# Reshaping a nanobody against a mycobacterial ABC transporter protein

The target is an ABC transporter family protein from Mycobacteriaceae, possibly a single domain of it. The site is a largely helical surface with adjoining loops.

Target sequence: MGGNDVRRYDLEDLWTVMGLVPQRGYLFSGTVESNLRYGKADATEDEMWAALEVAQAAGFVRQHAAGLQMPVSQGGINFSGGQRQRIAIARAVIRRPGIYLFDDAFSALDVRTDARLRAALREVAADATLIVVAQRISTVADADQIVVLEDGRVTATGTHAELTRRCGTYREICDSQAVFA

Starting nanobody: QVQLQESGGGLVQAGGSLRLSCAASERTSLLDAMGWFRQGPGKEREFAAAINLSSGSTYYADSVKGRFTISRDNDKNTVYLQMNSLKPDDTAVYYCAANLKFRRRGLDDPSGYNYWGQGTQVTVSS

Structure prediction before any mutation:
Amino acid sequence: MGGNDVRRYDLEDLWTVMGLVPQRGYLFSGTVESNLRYGKADATEDEMWAALEVAQAAGFVRQHAAGLQMPVSQGGINFSGGQRQRIAIARAVIRRPGIYLFDDAFSALDVRTDARLRAALREVAADATLIVVAQRISTVADADQIVVLEDGRVTATGTHAELTRRCGTYREICDSQAVFA
Amino acid sequence: QVQLQESGGGLVQAGGSLRLSCAASERTSLLDAMGWFRQGPGKEREFAAAINLSSGSTYYADSVKGRFTISRDNDKNTVYLQMNSLKPDDTAVYYCAANLKFRRRGLDDPSGYNYWGQGTQVTVSS
């Protein structure tokens, strides 16, 4: 059993274990249900509601008379940016990926909704890898490891506490965002 | 913030029975399964039984299969472990555990459980 066998994963297998949430989530015309089923075609109604709850979207979907059949216009333009983003996050969650990639995916959410979503996600994705690209320190301060990039290069890694002690660039970002207190 | 409360532990003679209960302080739509783990003296915590709260599907460790039965209360956030034909080797602290939906760990893996009870002692005398 050489180590090279493990490194020859089919790229399609890698895609099946990943969930990508871009900065601007895109929804397809149809319904909330049909958009969630792009994440998992055989999703149960229970799973769809649970994914919406994690993403903090269950409230506004339930409030609509059609529920999961709530119509979605092309591109999701009938939703606010934050609502659209939360449905896109639910679509990623319902897939139950081993690796989540959030590419500045929380910036459209208000602070309270963002905090609740990330808390719920941390609990349900505790045995998955979460990779979060963000500009706000508050988004990443609780991460197991933070990677500081400057001009496309890694200049430091560590926890929030470690980086505030030993990384001047990280400290400057914290100061500019008033995160130390 | 689900709190789990066990009850029903105690001392029993070999061959006897006990019924453990575990109540969750609330049932959120995110709860997926509840189960029981046990830790004997000087041993690692090991899986005993679990039940999926939606489907009712049950899972047992080989060491308890046929002697233990896990069940749930459909209207309450409570699961039960009926333990029959108890043996001295069943002596352990029994922990209730609950997980959330979308976890990727098996039901027999303690690292896959989000919430844990304080444990209840079961002692089987010879």

On the target, A50, A51, V54, V93, I94 and V124 form a hydrophobic patch, accompanied by R96 and the acidic D46, E47, E53, E123 and D127. The nanobody engages mostly through CDR3. Numbering is sequential along each chain, without an antibody scheme. All structures and binding effects here are computed, and none has been tested experimentally. Each candidate is built on the template, the best design so far.

## L to I at 30, K to F at 101

With L to I at position 30 (CDR1) and K to F at position 101 (CDR3), predicted association is strongly disfavored relative to the template. Originally, L30 lies against target A50, E53 and V54, and K101 against A50. The candidate cannot be placed reliably, so contacts assign no blame.

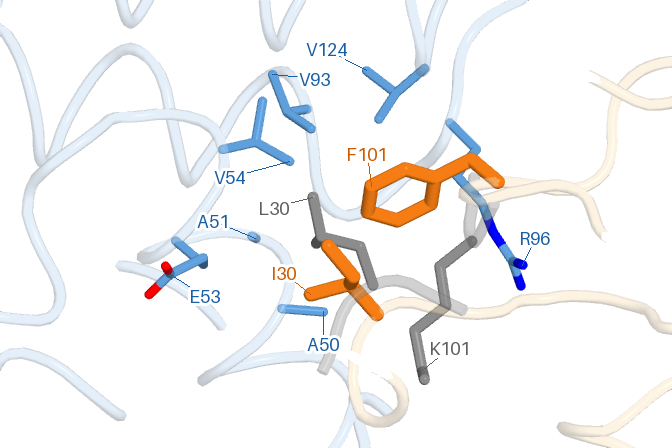
The swaps at 30 and 101 near target A50, E53 and V54, with old side chains gray, new ones orange and target residues blue. In every panel, a dashed line is a polar contact in that particular model; only those that persist from model to model count as bonds in the text.

## S to K at 54, R to L at 103

Where S to K at position 54 (CDR2) and R to L at position 103 (CDR3) are made, modelled affinity drops sharply. No dependable pose emerges. The swaps remove the hydroxyl bonded to target D46 and the charge paired with target D127, and either could matter.

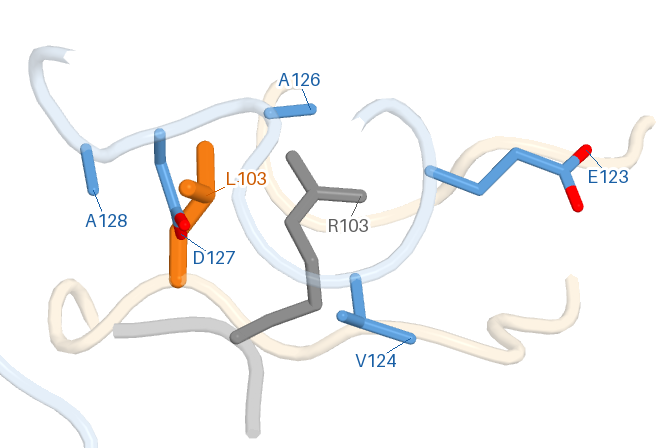
R to L at 103, laid onto the template's pose near target V124 and D127.

## K to L at 101, R to P at 104

The candidate with K to L at position 101 and R to P at position 104 is a much weaker predicted binder. Its placement is uncertain. In the template's CDR3, R104 hydrogen-bonds to the backbone of target R96 and, through its own backbone, to D127. Proline, lacking both guanidinium and backbone NH, probably cannot reproduce this.

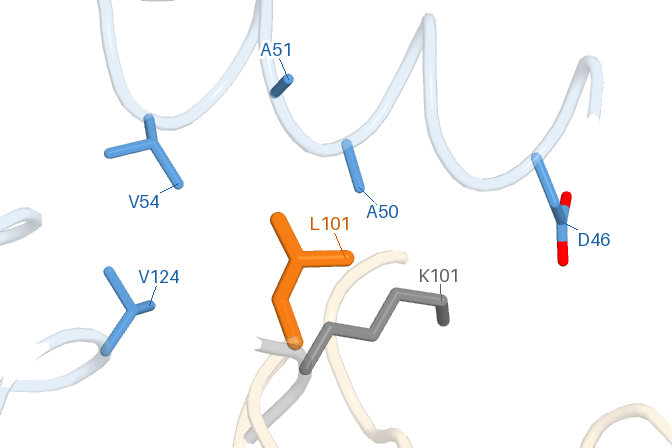
K to L at 101, laid onto the template's pose near target D46 and A50.

## R to H at 105, N to K at 114

With R to H at position 105 and N to K at position 114, both in CDR3, the candidate performs worse in the model. R105 rests on target D127, and N114 hydrogen-bonds to the backbone of target E123. Mostly neutral histidine and longer lysine may suit these partners less, though no convincing pose shows it.

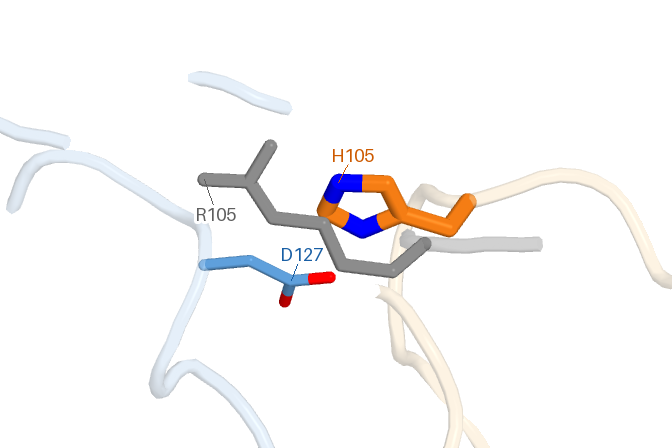
R to H at 105 beside target D127.

## L to Y at 30, R to K at 104

Modelling L to Y at position 30 with R to K at position 104 suggests poorer binding. The nanobody shifts: Y30 meets target A120 and E123, K104 leaves target R96 and D127 to graze D46, and binder F102 loses target I94. Charge alone may be insufficient at 104, but the bulkier tyrosine could equally drive the move.

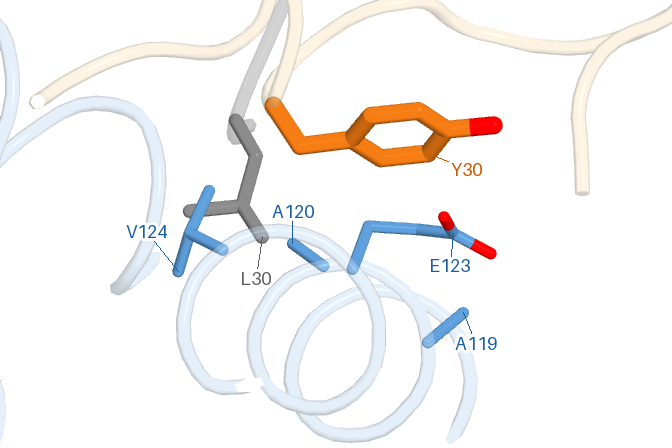
L to Y at 30 near target A120 and E123, with the old binder laid onto the new pose.

## R to N at 103 and 104

For R to N at positions 103 and 104, the predicted outcome is a large loss of affinity. Both arginines engage target D127, and short, neutral asparagines plausibly lack the reach and charge to replace them. The new contacts are unresolved.

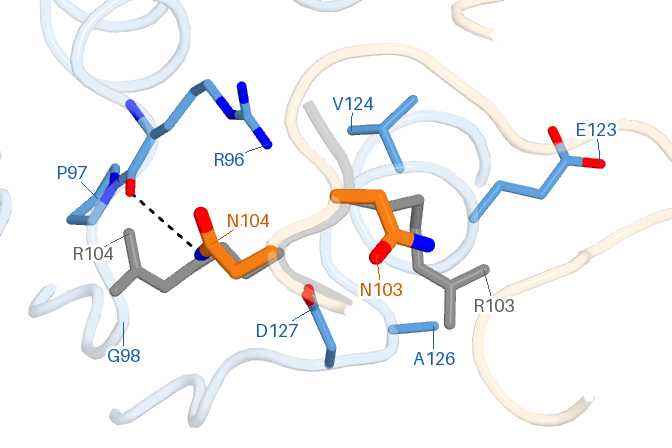
R to N at 103 and 104 near target R96, V124 and D127.

## R to F at 104, N to L at 114

With R to F at position 104 and N to L at position 114, computed association is heavily disfavored. Neither new side chain can supply the old hydrogen bonds to the target backbone at R96 and E123, which may be why no clear binding mode appears.

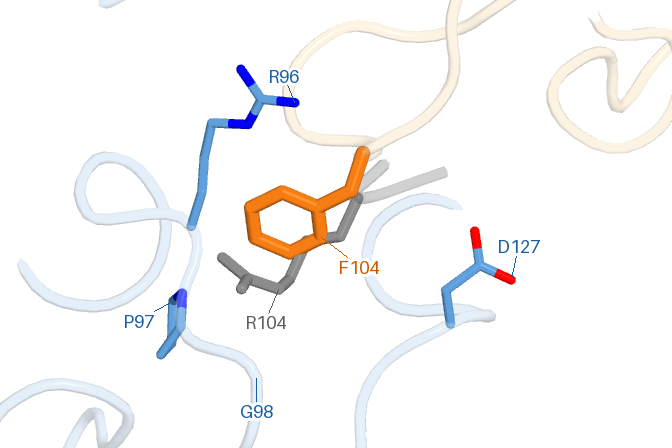
R to F at 104 near target R96, P97, G98 and D127.

## F to W at 102, R to N at 104

Where F to W at position 102 joins R to N at position 104, expected affinity falls steeply. F102, in CDR3, touches all six residues of the target's hydrophobic patch. Tryptophan may be too large there, but the pose is unreliable and R104 is gone too.

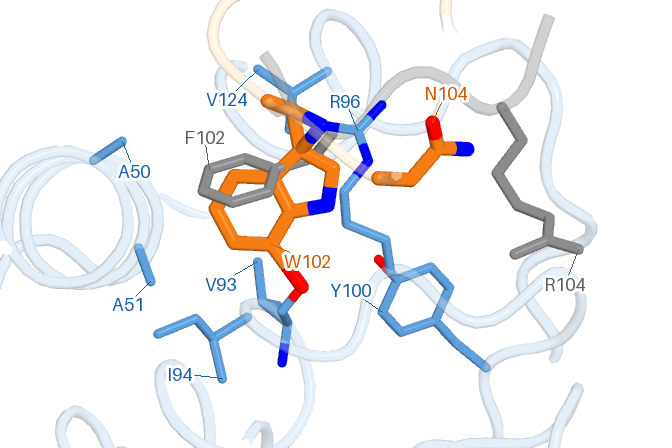
F to W at 102 and R to N at 104 near target V93, I94 and R96.

## N to K at 99, K to F at 101

The candidate with N to K at position 99 (CDR3) and K to F at position 101 is a much stronger predicted binder and becomes the template. Whereas K101 meets only target A50, F101 also covers D46 and E47, suggesting that this acidic stretch offers useful packing surface for a ring. Position 99 makes no steady contact before or after, though its new charge could help near an acidic site. F101 also appeared in the unsuccessful pairing with I30, so context matters.

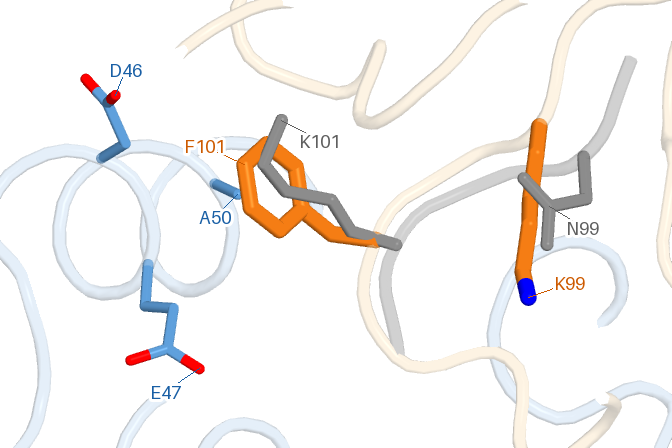
N to K at 99 and K to F at 101, with target D46, E47 and A50.

## S to Y at 29, R to F at 103

With S to Y at position 29 (CDR1) and R to F at position 103, the candidate is predicted to perform far worse than the new template. Y29 leans on target E53, which serine only brushes, and F103 lies against target V124, A126 and D127. However, the salt bridges from R103 and R105 to D127 both vanish, probably outweighing the added packing.

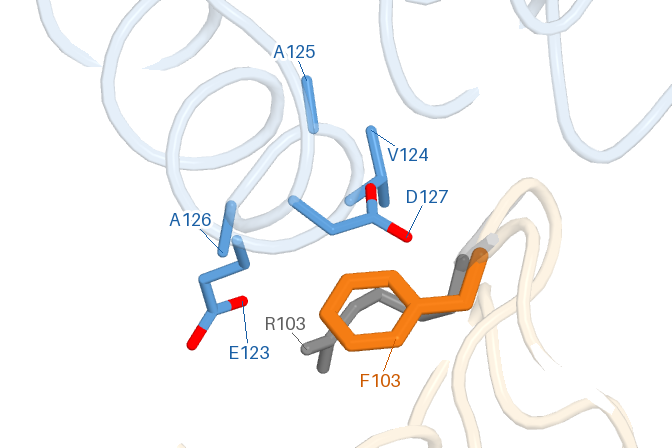
R to F at 103 near target V124, A126 and D127.

## S to T at 29, N to E at 52

Modelling S to T at position 29 with N to E at position 52 (CDR2) suggests better binding, and both swaps carry forward. Like serine, T29 only skims target W49, A50 and E53, now adding R62. Neither residue at 52 holds a steady contact, so the contacts leave this gain unexplained.

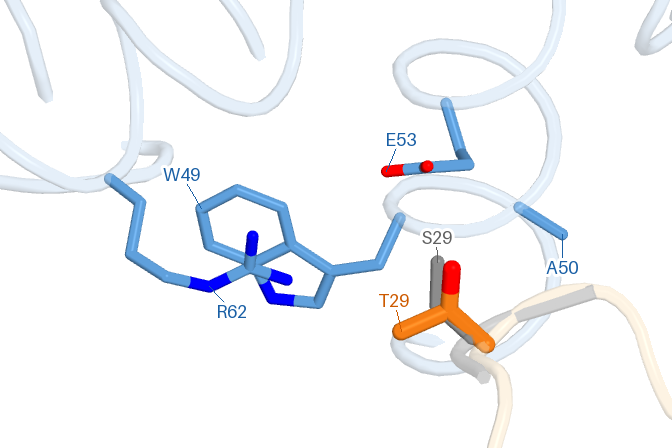
S to T at 29 near target W49, A50, E53 and R62.

## T to S at 29, F to L at 101

For T to S at position 29 and F to L at position 101, the prediction is a large affinity loss. S29 hydrogen-bonds to target E53, but L101 makes only glancing contacts where the ring sat snugly, and R104 stops packing against target R96. Leucine seems a poor substitute, although the reversion at 29 may contribute.

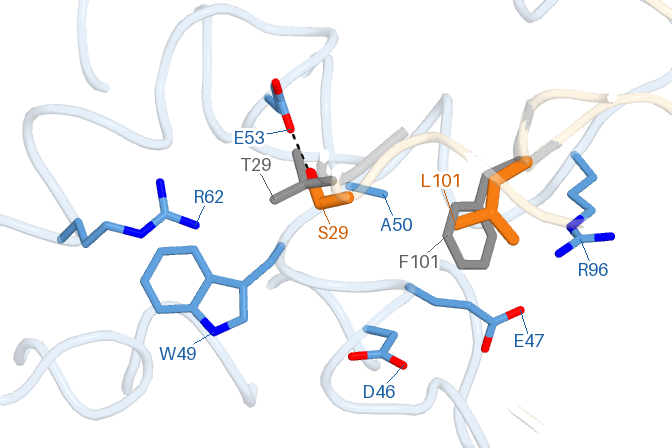
T to S at 29 and F to L at 101 near target D46, E47, A50 and E53.

## L to N at 100, F to L at 102

With L to N at position 100 (CDR3) and F to L at position 102, predicted association is strongly disfavored. L100 normally covers target E123 and V124, while F102 spans the hydrophobic patch. Both swaps shed nonpolar surface, a likely cost, though there is no trustworthy pose to inspect.

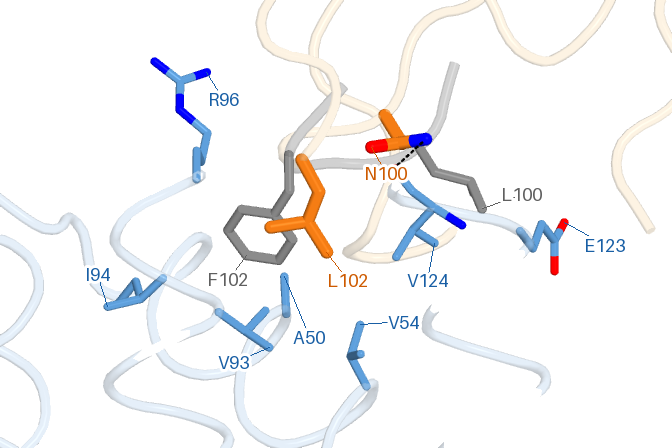
L to N at 100 and F to L at 102 near target V54, I94 and V124.

## N to L at 114, Y to I at 115

Where N to L at position 114 and Y to I at position 115 are made, computed affinity falls markedly. Both CDR3 hydrogen bonds to target E123 disappear: L114 merely rests against it, and I115 loses steady contact. R105 also gives up its salt bridge to target D127. This edge apparently prefers polar partners.

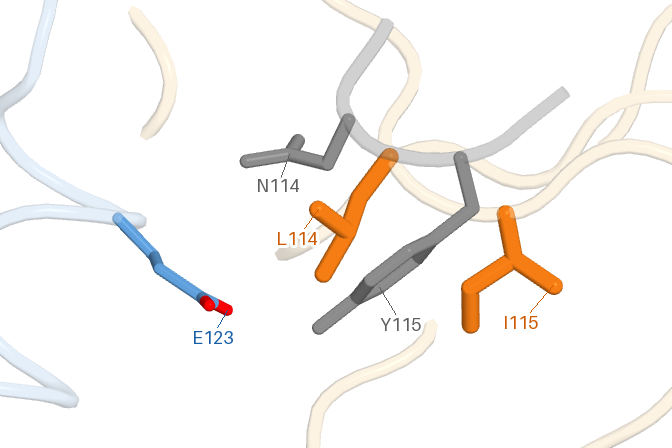
N to L at 114 and Y to I at 115 around target E123.

## F to H at 101, R to Y at 104

The candidate with F to H at position 101 and R to Y at position 104 is a far weaker predicted binder. H101 retains only target A50. Y104 keeps the backbone hydrogen bond to target D127 and reaches A128, but abandons R96, P97 and G98. Either loss could account for the result.

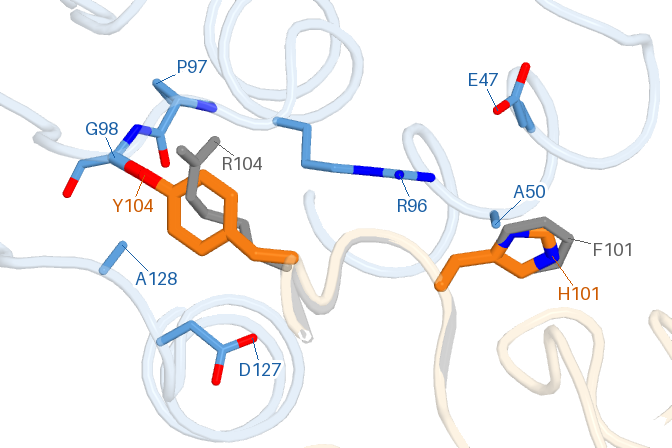
F to H at 101 and R to Y at 104 near target A50, R96 and D127.

## F to S at 102, N to H at 114

With F to S at position 102 and N to H at position 114, the candidate performs far worse in the model. S102 keeps only target V124, and H114 loses the hydrogen bond to target E123. The nanobody shifts, bringing F101 onto target A51 and V93, perhaps to fill the vacancy, and breaking R104's hydrogen bond to target R96.

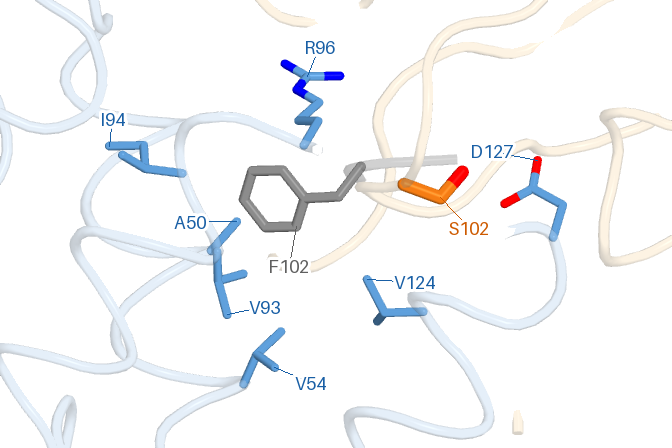
F to S at 102 near target V54, V93, I94 and V124.

## What this target wants

The best design carries S to T at position 29, N to E at 52, N to K at 99 and K to F at 101, and is predicted to bind far better than the start.

Final nanobody: QVQLQESGGGLVQAGGSLRLSCAASERTTLLDAMGWFRQGPGKEREFAAAIELSSGSTYYADSVKGRFTISRDNDKNTVYLQMNSLKPDDTAVYYCAAKLFFRRRGLDDPSGYNYWGQGTQVTVSS

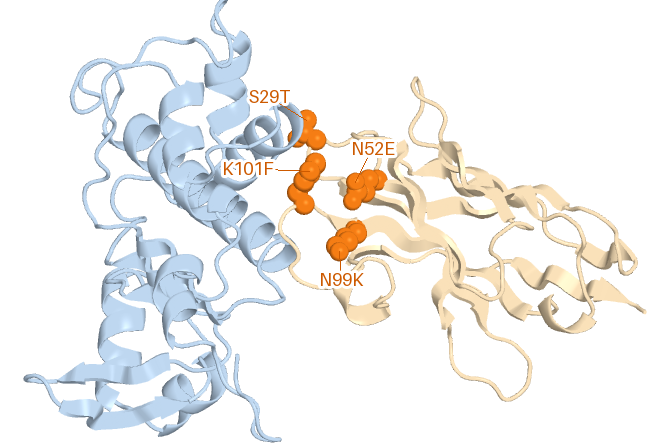
The final complex, with the target pale blue, the binder pale orange and side chains differing from the start as orange spheres.

Because the swaps come in pairs, individual preferences remain inferences. The predictions favor a hydrophobic CDR3 core: F102 on the target's nonpolar patch, F101 across target D46, E47 and A50, and L100 on target V124, supported by L30 from CDR1.

Around that core, they favor R103 and R105 pairing with target D127, R104 reaching the target's R96 loop, and hydrogen bonds from N114 and Y115 to target E123 and from S54 to target D46. T29, E52 and K99 accompany gains without a clear contact role. The predictions argue against resizing the phenylalanines, replacing those arginines, or trading peripheral hydrogen bonds and salt bridges for hydrophobic contact.